# A minibinder for a Pseudomonas antitoxin Xre/MbcA/ParS-like toxin-binding domain-containing protein

Target sequence: MLGTDTGQLSQVMVYKLTVKGFELKDVQDMLSISDLYSTNKIMSRIVGKSIRTIQRQGSSKQPAHLNSQQSAVAFQYAKVLEHATHVFGDQKLAEEWLGRPCKYLDGDVPLDVIDNPIGFQTVEDYLERIEYGVYQ

Starting minibinder: MSELARKLAKFKGGSLVLLLIASSIEKFIKEELPPEEAKELIKASKEFMEAVNKSNFSKEKKSRLYLLYFYFVYEFIEEYKRRRRRQ

In silico complex, binder last:
Amino acid sequence: MLGTDTGQLSQVMVYKLTVKGFELKDVQDMLSISDLYSTNKIMSRIVGKSIRTIQRQGSSKQPAHLNSQQSAVAFQYAKVLEHATHVFGDQKLAEEWLGRPCKYLDGDVPLDVIDNPIGFQTVEDYLERIEYGVYQ
Amino acid sequence: MSELARKLAKFKGGSLVLLLIASSIEKFIKEELPPEEAKELIKASKEFMEAVNKSNFSKEKKSRLYLLYFYFVYEFIEEYKRRRRRQ
């Protein structure tokens, strides 16, 4: 989506933001924009354990934050839906694709593999092939 | 959701990635800059995003401009932090 040098600069910024940790509320708000993500308990997949444990750790001065790994997974979900929306032209079409079995993944559902870094990259590679295959 | 992210959610060129970035950058501004300077930078950020949204640029170019802008804000705050640590 971005040019190579712009993409590299933004990725460095992004990984440093994930090391700092995304605020839990910001991730909740981001997920709420997608009916697919809202209805499939994606926050639970991101945090792994009870969301309430993380919420209890927050205070008015230091709101609850995800750790680095959880923040990276939150980014993976955001990136895939953004990329799929670009490829299919519409968020609802992207969500339909993400939610159904995919032959390229041996019948696995793309939504179910995004929390694994290798699964995330596999889905991203396939989206790139769809995107550029029309022009080749 | 942060002020920057709420505006960006309504703009062409916005995305879920940019919403996370905008929210994180706004928090970073508020944490590291004095309150008056943070307020001014957030105001300037909204004005920049509004101007980009109103432009004739493609949706893709608008997204690139928002991302590049947040990168420059990020670097500005990192430099501010370095100078404070030397004092």

All structures and binding effects described here are computed; none are measured.

## The binder's second and fourth helices

Is the Met1Tyr/Leu16Phe variant likely to gain or lose affinity? It is predicted to lose affinity, so the starting design remains the current lead. Binder Leu16 packs against target Met30, Ala78 and Leu81, whereas the larger phenylalanine leaves Met30 and reaches Ile33, Glu82 and Gln91. Binder residue 1 also loses its backbone hydrogen bond to target Asp29. Either change could be responsible.

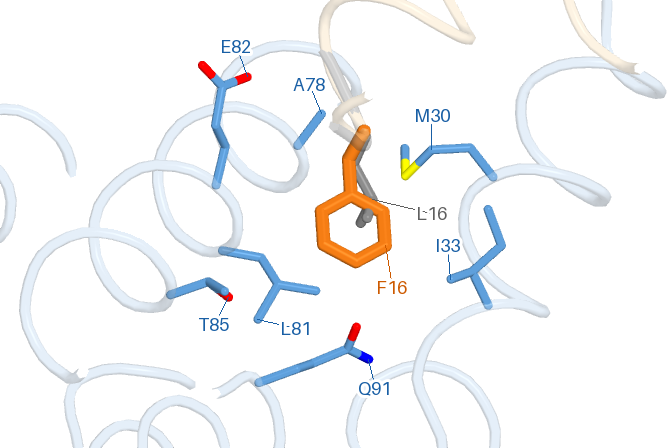
Leu16Phe near target Met30, Ile33, Ala78 and Leu81, with the old side chain gray, the new one orange and target residues blue. Throughout, dashed lines are the polar contacts of just the one model drawn; some don't hold up in repeat predictions, and the text doesn't count them.

Would Ser23Ala/Glu60Arg bind less well than the current lead? No, it is expected to bind about as well, and the lead stands. Alanine rests on target Asp26 as serine does, suggesting that the hydroxyl is dispensable. Binder Arg60 forms a salt bridge to target Asp5, where glutamate has no stable contact, but the variant shows no net benefit.

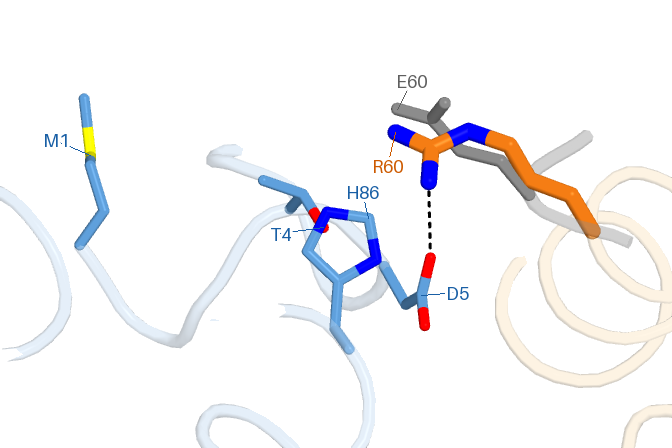
Glu60Arg with target Met1, Thr4 and Asp5.

Can Glu60Gln/Arg64Gln be regarded as beneficial? No, it is inconsequential in the prediction and is not kept. Binder Arg64 packs on target Leu2, while the glutamines only graze the target's amino terminus. Binder Leu68 picks up target Thr6. This edge of the interface seems to tolerate rearrangement.

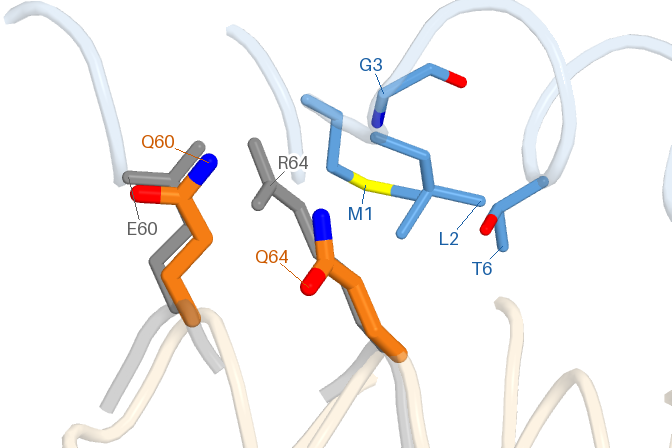
Glu60Gln/Arg64Gln with target Met1, Leu2, Gly3 and Thr6.

## Around target Met30 and Lys20

Keep or toss Leu16Lys/Glu31Tyr? Toss it; predicted binding is far worse. Binder Lys16 hydrogen-bonds to target Gln91 but leaves Met30, and it brings a charge beside nonpolar Ile33, Ala78 and Leu81. Binder Tyr31 gives up the glutamate's salt bridge to target Lys20. Shielding a charge from water is costly, which makes the lysine a plausible, though unproven, cause.

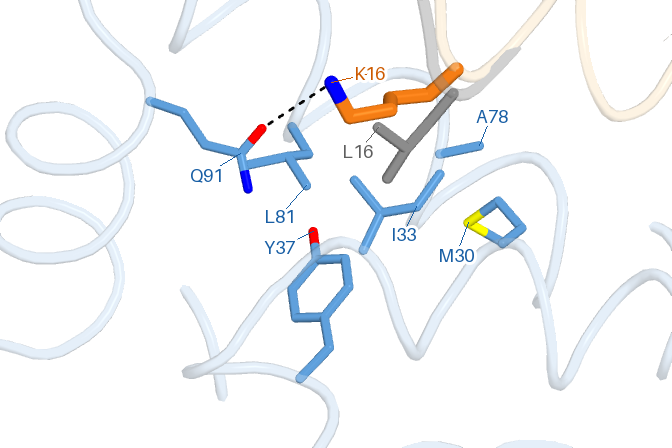
Leu16Lys with target Met30, Ile33, Ala78, Leu81 and Gln91.

If we introduce Glu31Trp/Arg64Met, does binding go down? Yes, it drops in the model, so both substitutions are discarded. Tryptophan trades the salt bridge with target Lys20 for packing on target Lys61, Gln62 and Pro63. Methionine touches target Thr6 instead of Leu2, and binder Tyr74 loses target Met13. The new contacts apparently do not repay those lost.

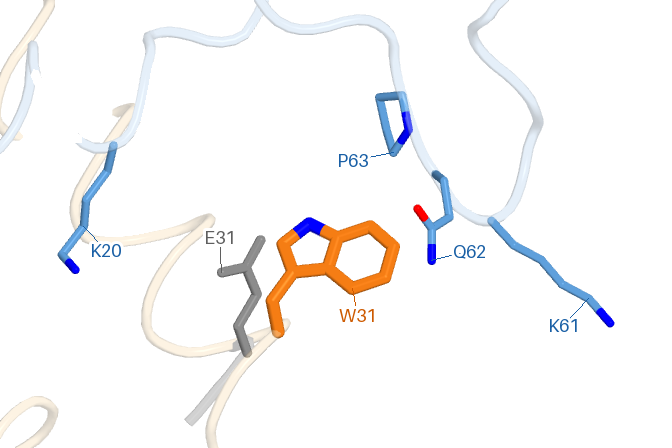
Glu31Trp with target Lys20, Lys61, Gln62 and Pro63.

Is Leu20Lys/Glu31Arg likely to gain or lose affinity? It is likely to lose a great deal and is dropped. The model cannot place this variant reliably, so only the old contacts offer clues. Binder Leu20 sits against target Phe22, Val27 and Met30, an oily patch ill suited to lysine. Arginine at binder position 31 would also put a positive charge near target Lys20.

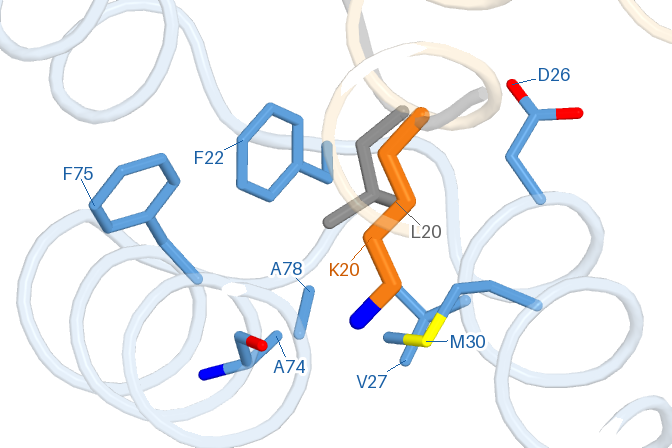
Leu20Lys, laid onto the earlier design's pose, with target Phe22, Val27, Met30 and Phe75.

## The binder's amino-terminal region and second helix

Would Ala9Arg/Phe28Met bind less well than the current lead? No, it is predicted to bind better, and it becomes the current lead. Binder Ala9 has no lasting contact, but arginine is long enough to pack on target Ile33. Flexible methionine keeps the phenylalanine's contact with target Lys20. Binder Val17 gains a backbone hydrogen bond to target Glu82, although this also appears in weaker variants. Neither substitution can be credited alone.

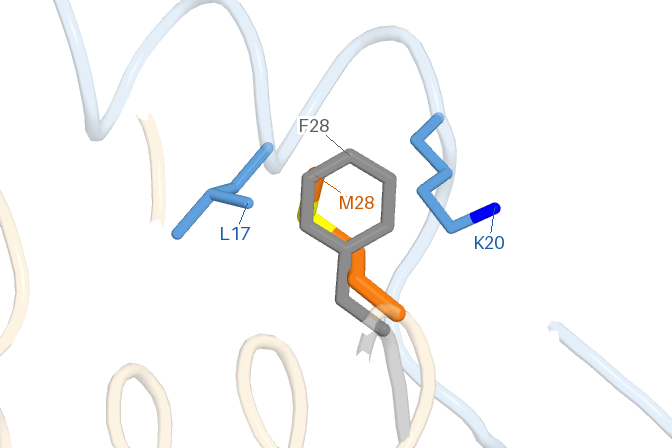
Phe28Met with target Leu17 and Lys20.

Can Ser2Arg/Val17Thr be regarded as beneficial? Yes, it improves predicted binding, and both substitutions join Arg9 and Met28 in the current lead. Binder Ser2 only brushes target Asp26, whereas arginine forms salt bridges with Glu23 and Asp26. Threonine, similar in shape to valine, preserves packing on target Phe75, Ala78, Lys79 and Glu82 and adds a side-chain hydrogen bond to Glu82. Both suit their acidic neighbors, so either or both may help.

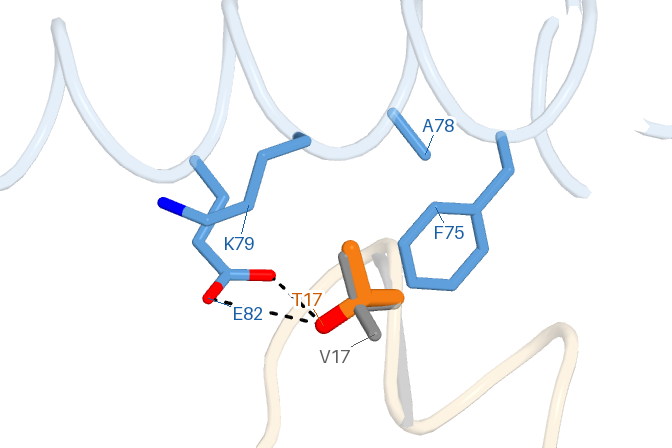
Val17Thr with target Phe75, Ala78, Lys79 and Glu82.

Keep or toss Arg9Pro/Leu16Trp? Toss it; computed binding worsens sharply. Proline loses the arginine's contact with target Ile33 and may disrupt the binder's first helix. Tryptophan retains the leucine's partners and extends to target Glu82 and Gln91. Meanwhile binder Met1 lets go of target Asp29, and binder Arg2 switches from target Glu23 to Asp29. Touching more residues need not mean a better fit.

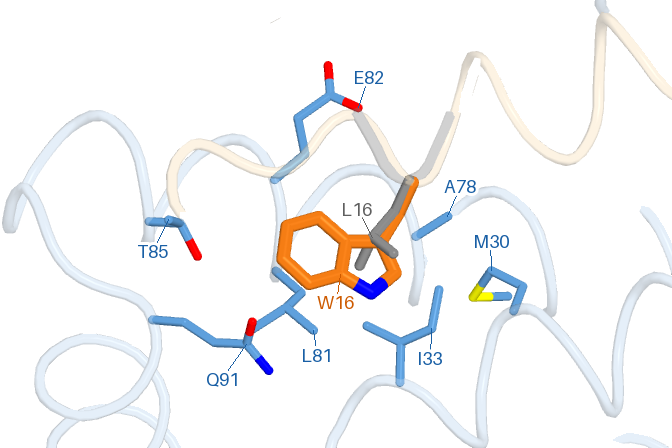
Leu16Trp with target Met30, Ile33, Leu81, Glu82 and Gln91.

## Along the target's Ser10 to Ile33 stretch

If we introduce Leu19Ala/Leu67Phe, does binding go down? Yes, it is predicted to drop, and the lead is unchanged. Alanine no longer reaches target Ile33 as binder Leu19 does, and phenylalanine merely keeps the contact of binder Leu67 with target Ser10. Binder Leu20 also slips off target Met30. Thinner nonpolar packing is one possible explanation.

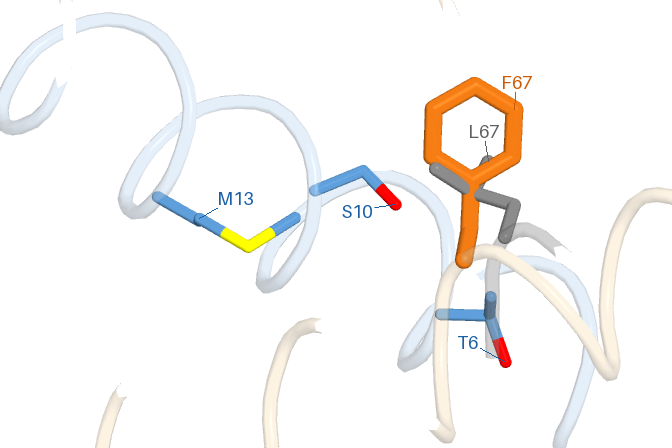
Leu67Phe with target Thr6, Ser10 and Met13.

Is Arg2Val/Tyr74Phe likely to gain or lose affinity? It is likely to lose affinity and is set aside. Valine cannot replace the arginine's salt bridges to target Glu23 and Asp26, and binder Met1 leaves target Asp29. Phenylalanine packs on target Met13, Lys16 and Leu17 just as tyrosine does. The contacts point toward position 2, though the missing tyrosine hydroxyl could matter too.

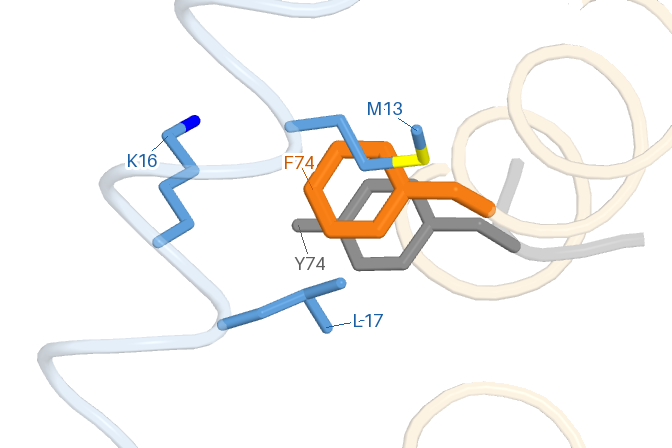
Tyr74Phe with target Met13, Lys16 and Leu17.

Would Ile25Tyr/Glu32Arg bind less well than the current lead? Yes, far less well by prediction, so it goes no further. No dependable bound arrangement emerges. In the lead, binder Ile25 and Glu32 only skim target Met13 and Lys20, respectively, so lost contacts explain little. Tyrosine might crowd the interface, or arginine might repel that lysine.

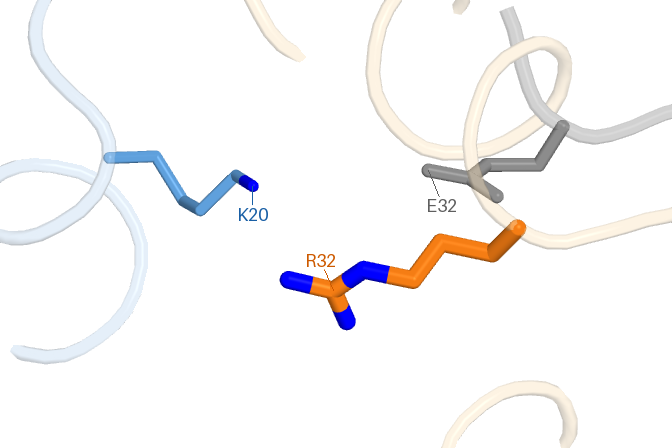
Glu32Arg with target Lys20.

Can Glu31Tyr/Glu32Asp be regarded as beneficial? No, it makes little computed difference and is not adopted. Binder Tyr31 abandons target Lys20 and just reaches Pro63, while binder Asp32 makes no consistent contact. Binder Glu78 takes over the salt bridge to target Lys20, perhaps compensating. Tolerance of Tyr31 here suggests that Lys16 drives the earlier Leu16Lys/Glu31Tyr loss, although the backgrounds differ.

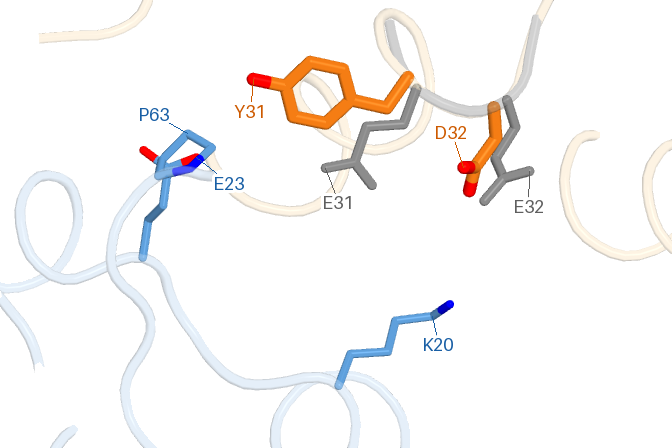
Glu31Tyr/Glu32Asp with target Lys20, Glu23 and Pro63.

## The nonpolar center and its borders

Keep or toss Leu18Ile/Ile21Val? Either would do, since predicted binding holds; the lead stays as it is. Binder Leu18 has only a glancing contact with target Glu82, which isoleucine loses. Binder Ile21 packs on target Met13, Val14 and Phe75, while the smaller valine packs on Met13 and Leu17. This surface seems to accept either branched nonpolar side chain.

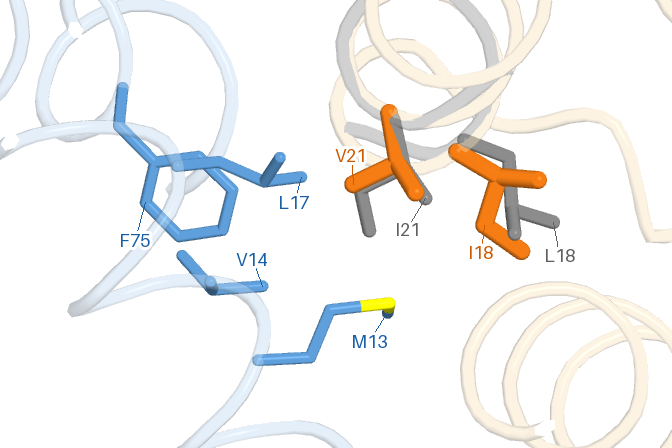
Leu18Ile/Ile21Val with target Met13, Val14, Leu17 and Phe75.

If we introduce Arg9Phe/Leu20Phe, does binding go down? Yes, modelled binding falls, and the variant is discarded. Binder Phe9 loses the arginine's contact with target Ile33. Binder Phe20 keeps target Phe22, Val27 and Met30 but exchanges Phe75 for Asp26, Ala74 and Ala78. Binder Met1 detaches from target Asp29. The ring may be too bulky for the leucine's site, but its effect is not isolated.

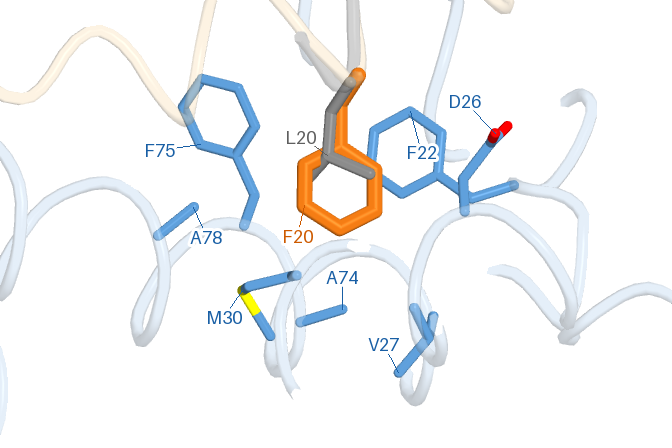
Leu20Phe with target Phe22, Val27, Met30, Ala74, Phe75 and Ala78.

Is Glu31Leu/Leu68Gln likely to gain or lose affinity? Probably neither; predicted affinity holds, and the lead is retained. Leucine cannot form the salt bridge to target Lys20, but binder Glu78 again steps in, though like-charged binder Lys81 also comes close. Glutamine packs on target Thr6 where binder Leu68 touches target Met1, suggesting that this edge accepts a polar residue.

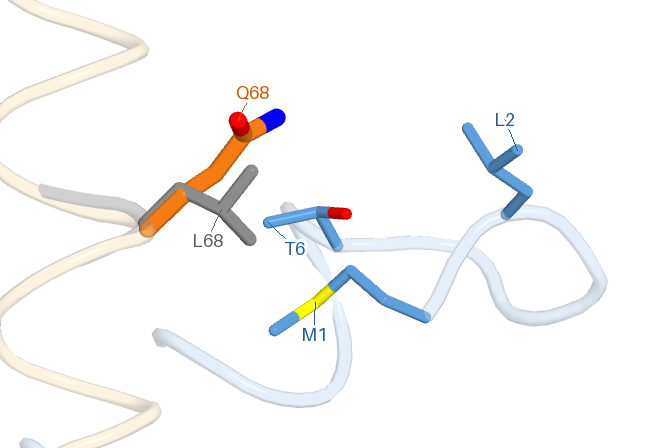
Glu31Leu/Leu68Gln with target Met1, Leu2 and Thr6.

Would Leu16Ala/Leu20Gln bind less well than the current lead? Yes, it is expected to bind far less well and is rejected. Its placement on the target is uncertain. In the lead, these two leucines cover target Phe22, Val27, Met30, Ile33, Phe75, Ala78 and Leu81. Shortening one and making the other polar probably removes much of the nonpolar packing that seats the helix.

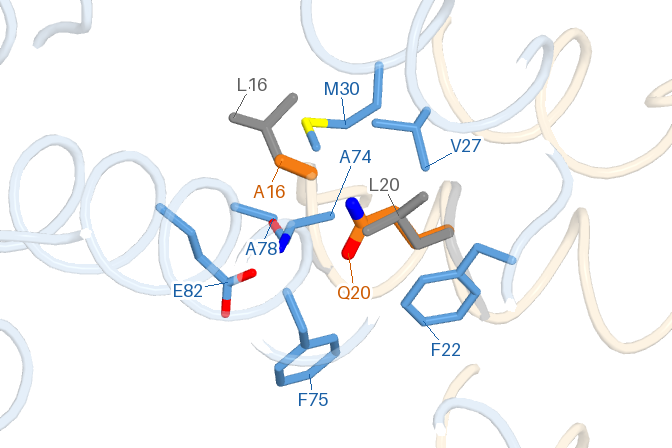
Leu16Ala/Leu20Gln, laid onto the earlier design's pose, with target Phe22, Val27, Met30, Phe75 and Ala78.

## What the target wants from a binder

The best design overall carries Ser2Arg/Ala9Arg/Val17Thr/Phe28Met. It is predicted to bind far better than the start, with a confidently modelled interface.

Final sequence: MRELARKLRKFKGGSLTLLLIASSIEKMIKEELPPEEAKELIKASKEFMEAVNKSNFSKEKKSRLYLLYFYFVYEFIEEYKRRRRRQ

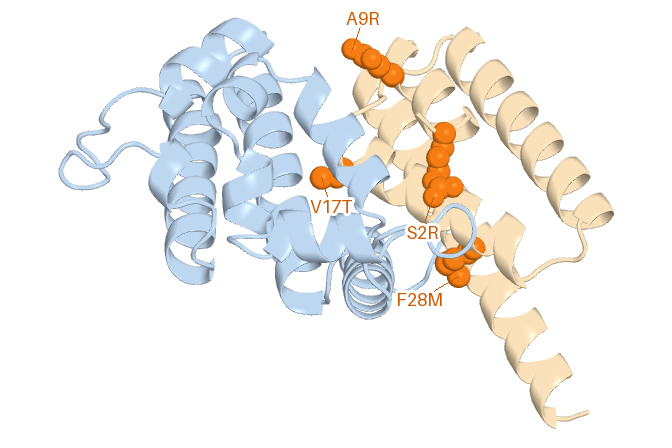
The final complex, with the target pale blue, the binder pale orange and side chains that differ from the start as orange spheres.

The predictions favor a nonpolar center with leucines at binder positions 16 and 20, against the target patch around Met30. Every variant replacing either fares worse, though each also carries another substitution. Binder Leu19 and Arg9 cover target Ile33, isoleucine or valine serves at binder position 21, and binder Tyr71 and Tyr74 pack around target Met13.

Around that center, the predictions favor side chains matched to their neighbors: binder Arg2 for target Glu23 and Asp26, and binder Thr17 to pack near target Phe75 while hydrogen-bonding to Glu82. Target Lys20 takes packing from binder Met28 and an acidic partner, either Glu31 or Glu78. Binder positions 18, 23, 60 and 68 appear more forgiving.

The predictions argue against charged, polar, very small or aromatic replacements for the central leucines. They also counsel caution with proline in the binder's first helix, a bulky ring at binder position 25, and arginine at binder positions 31 or 32, near target Lys20.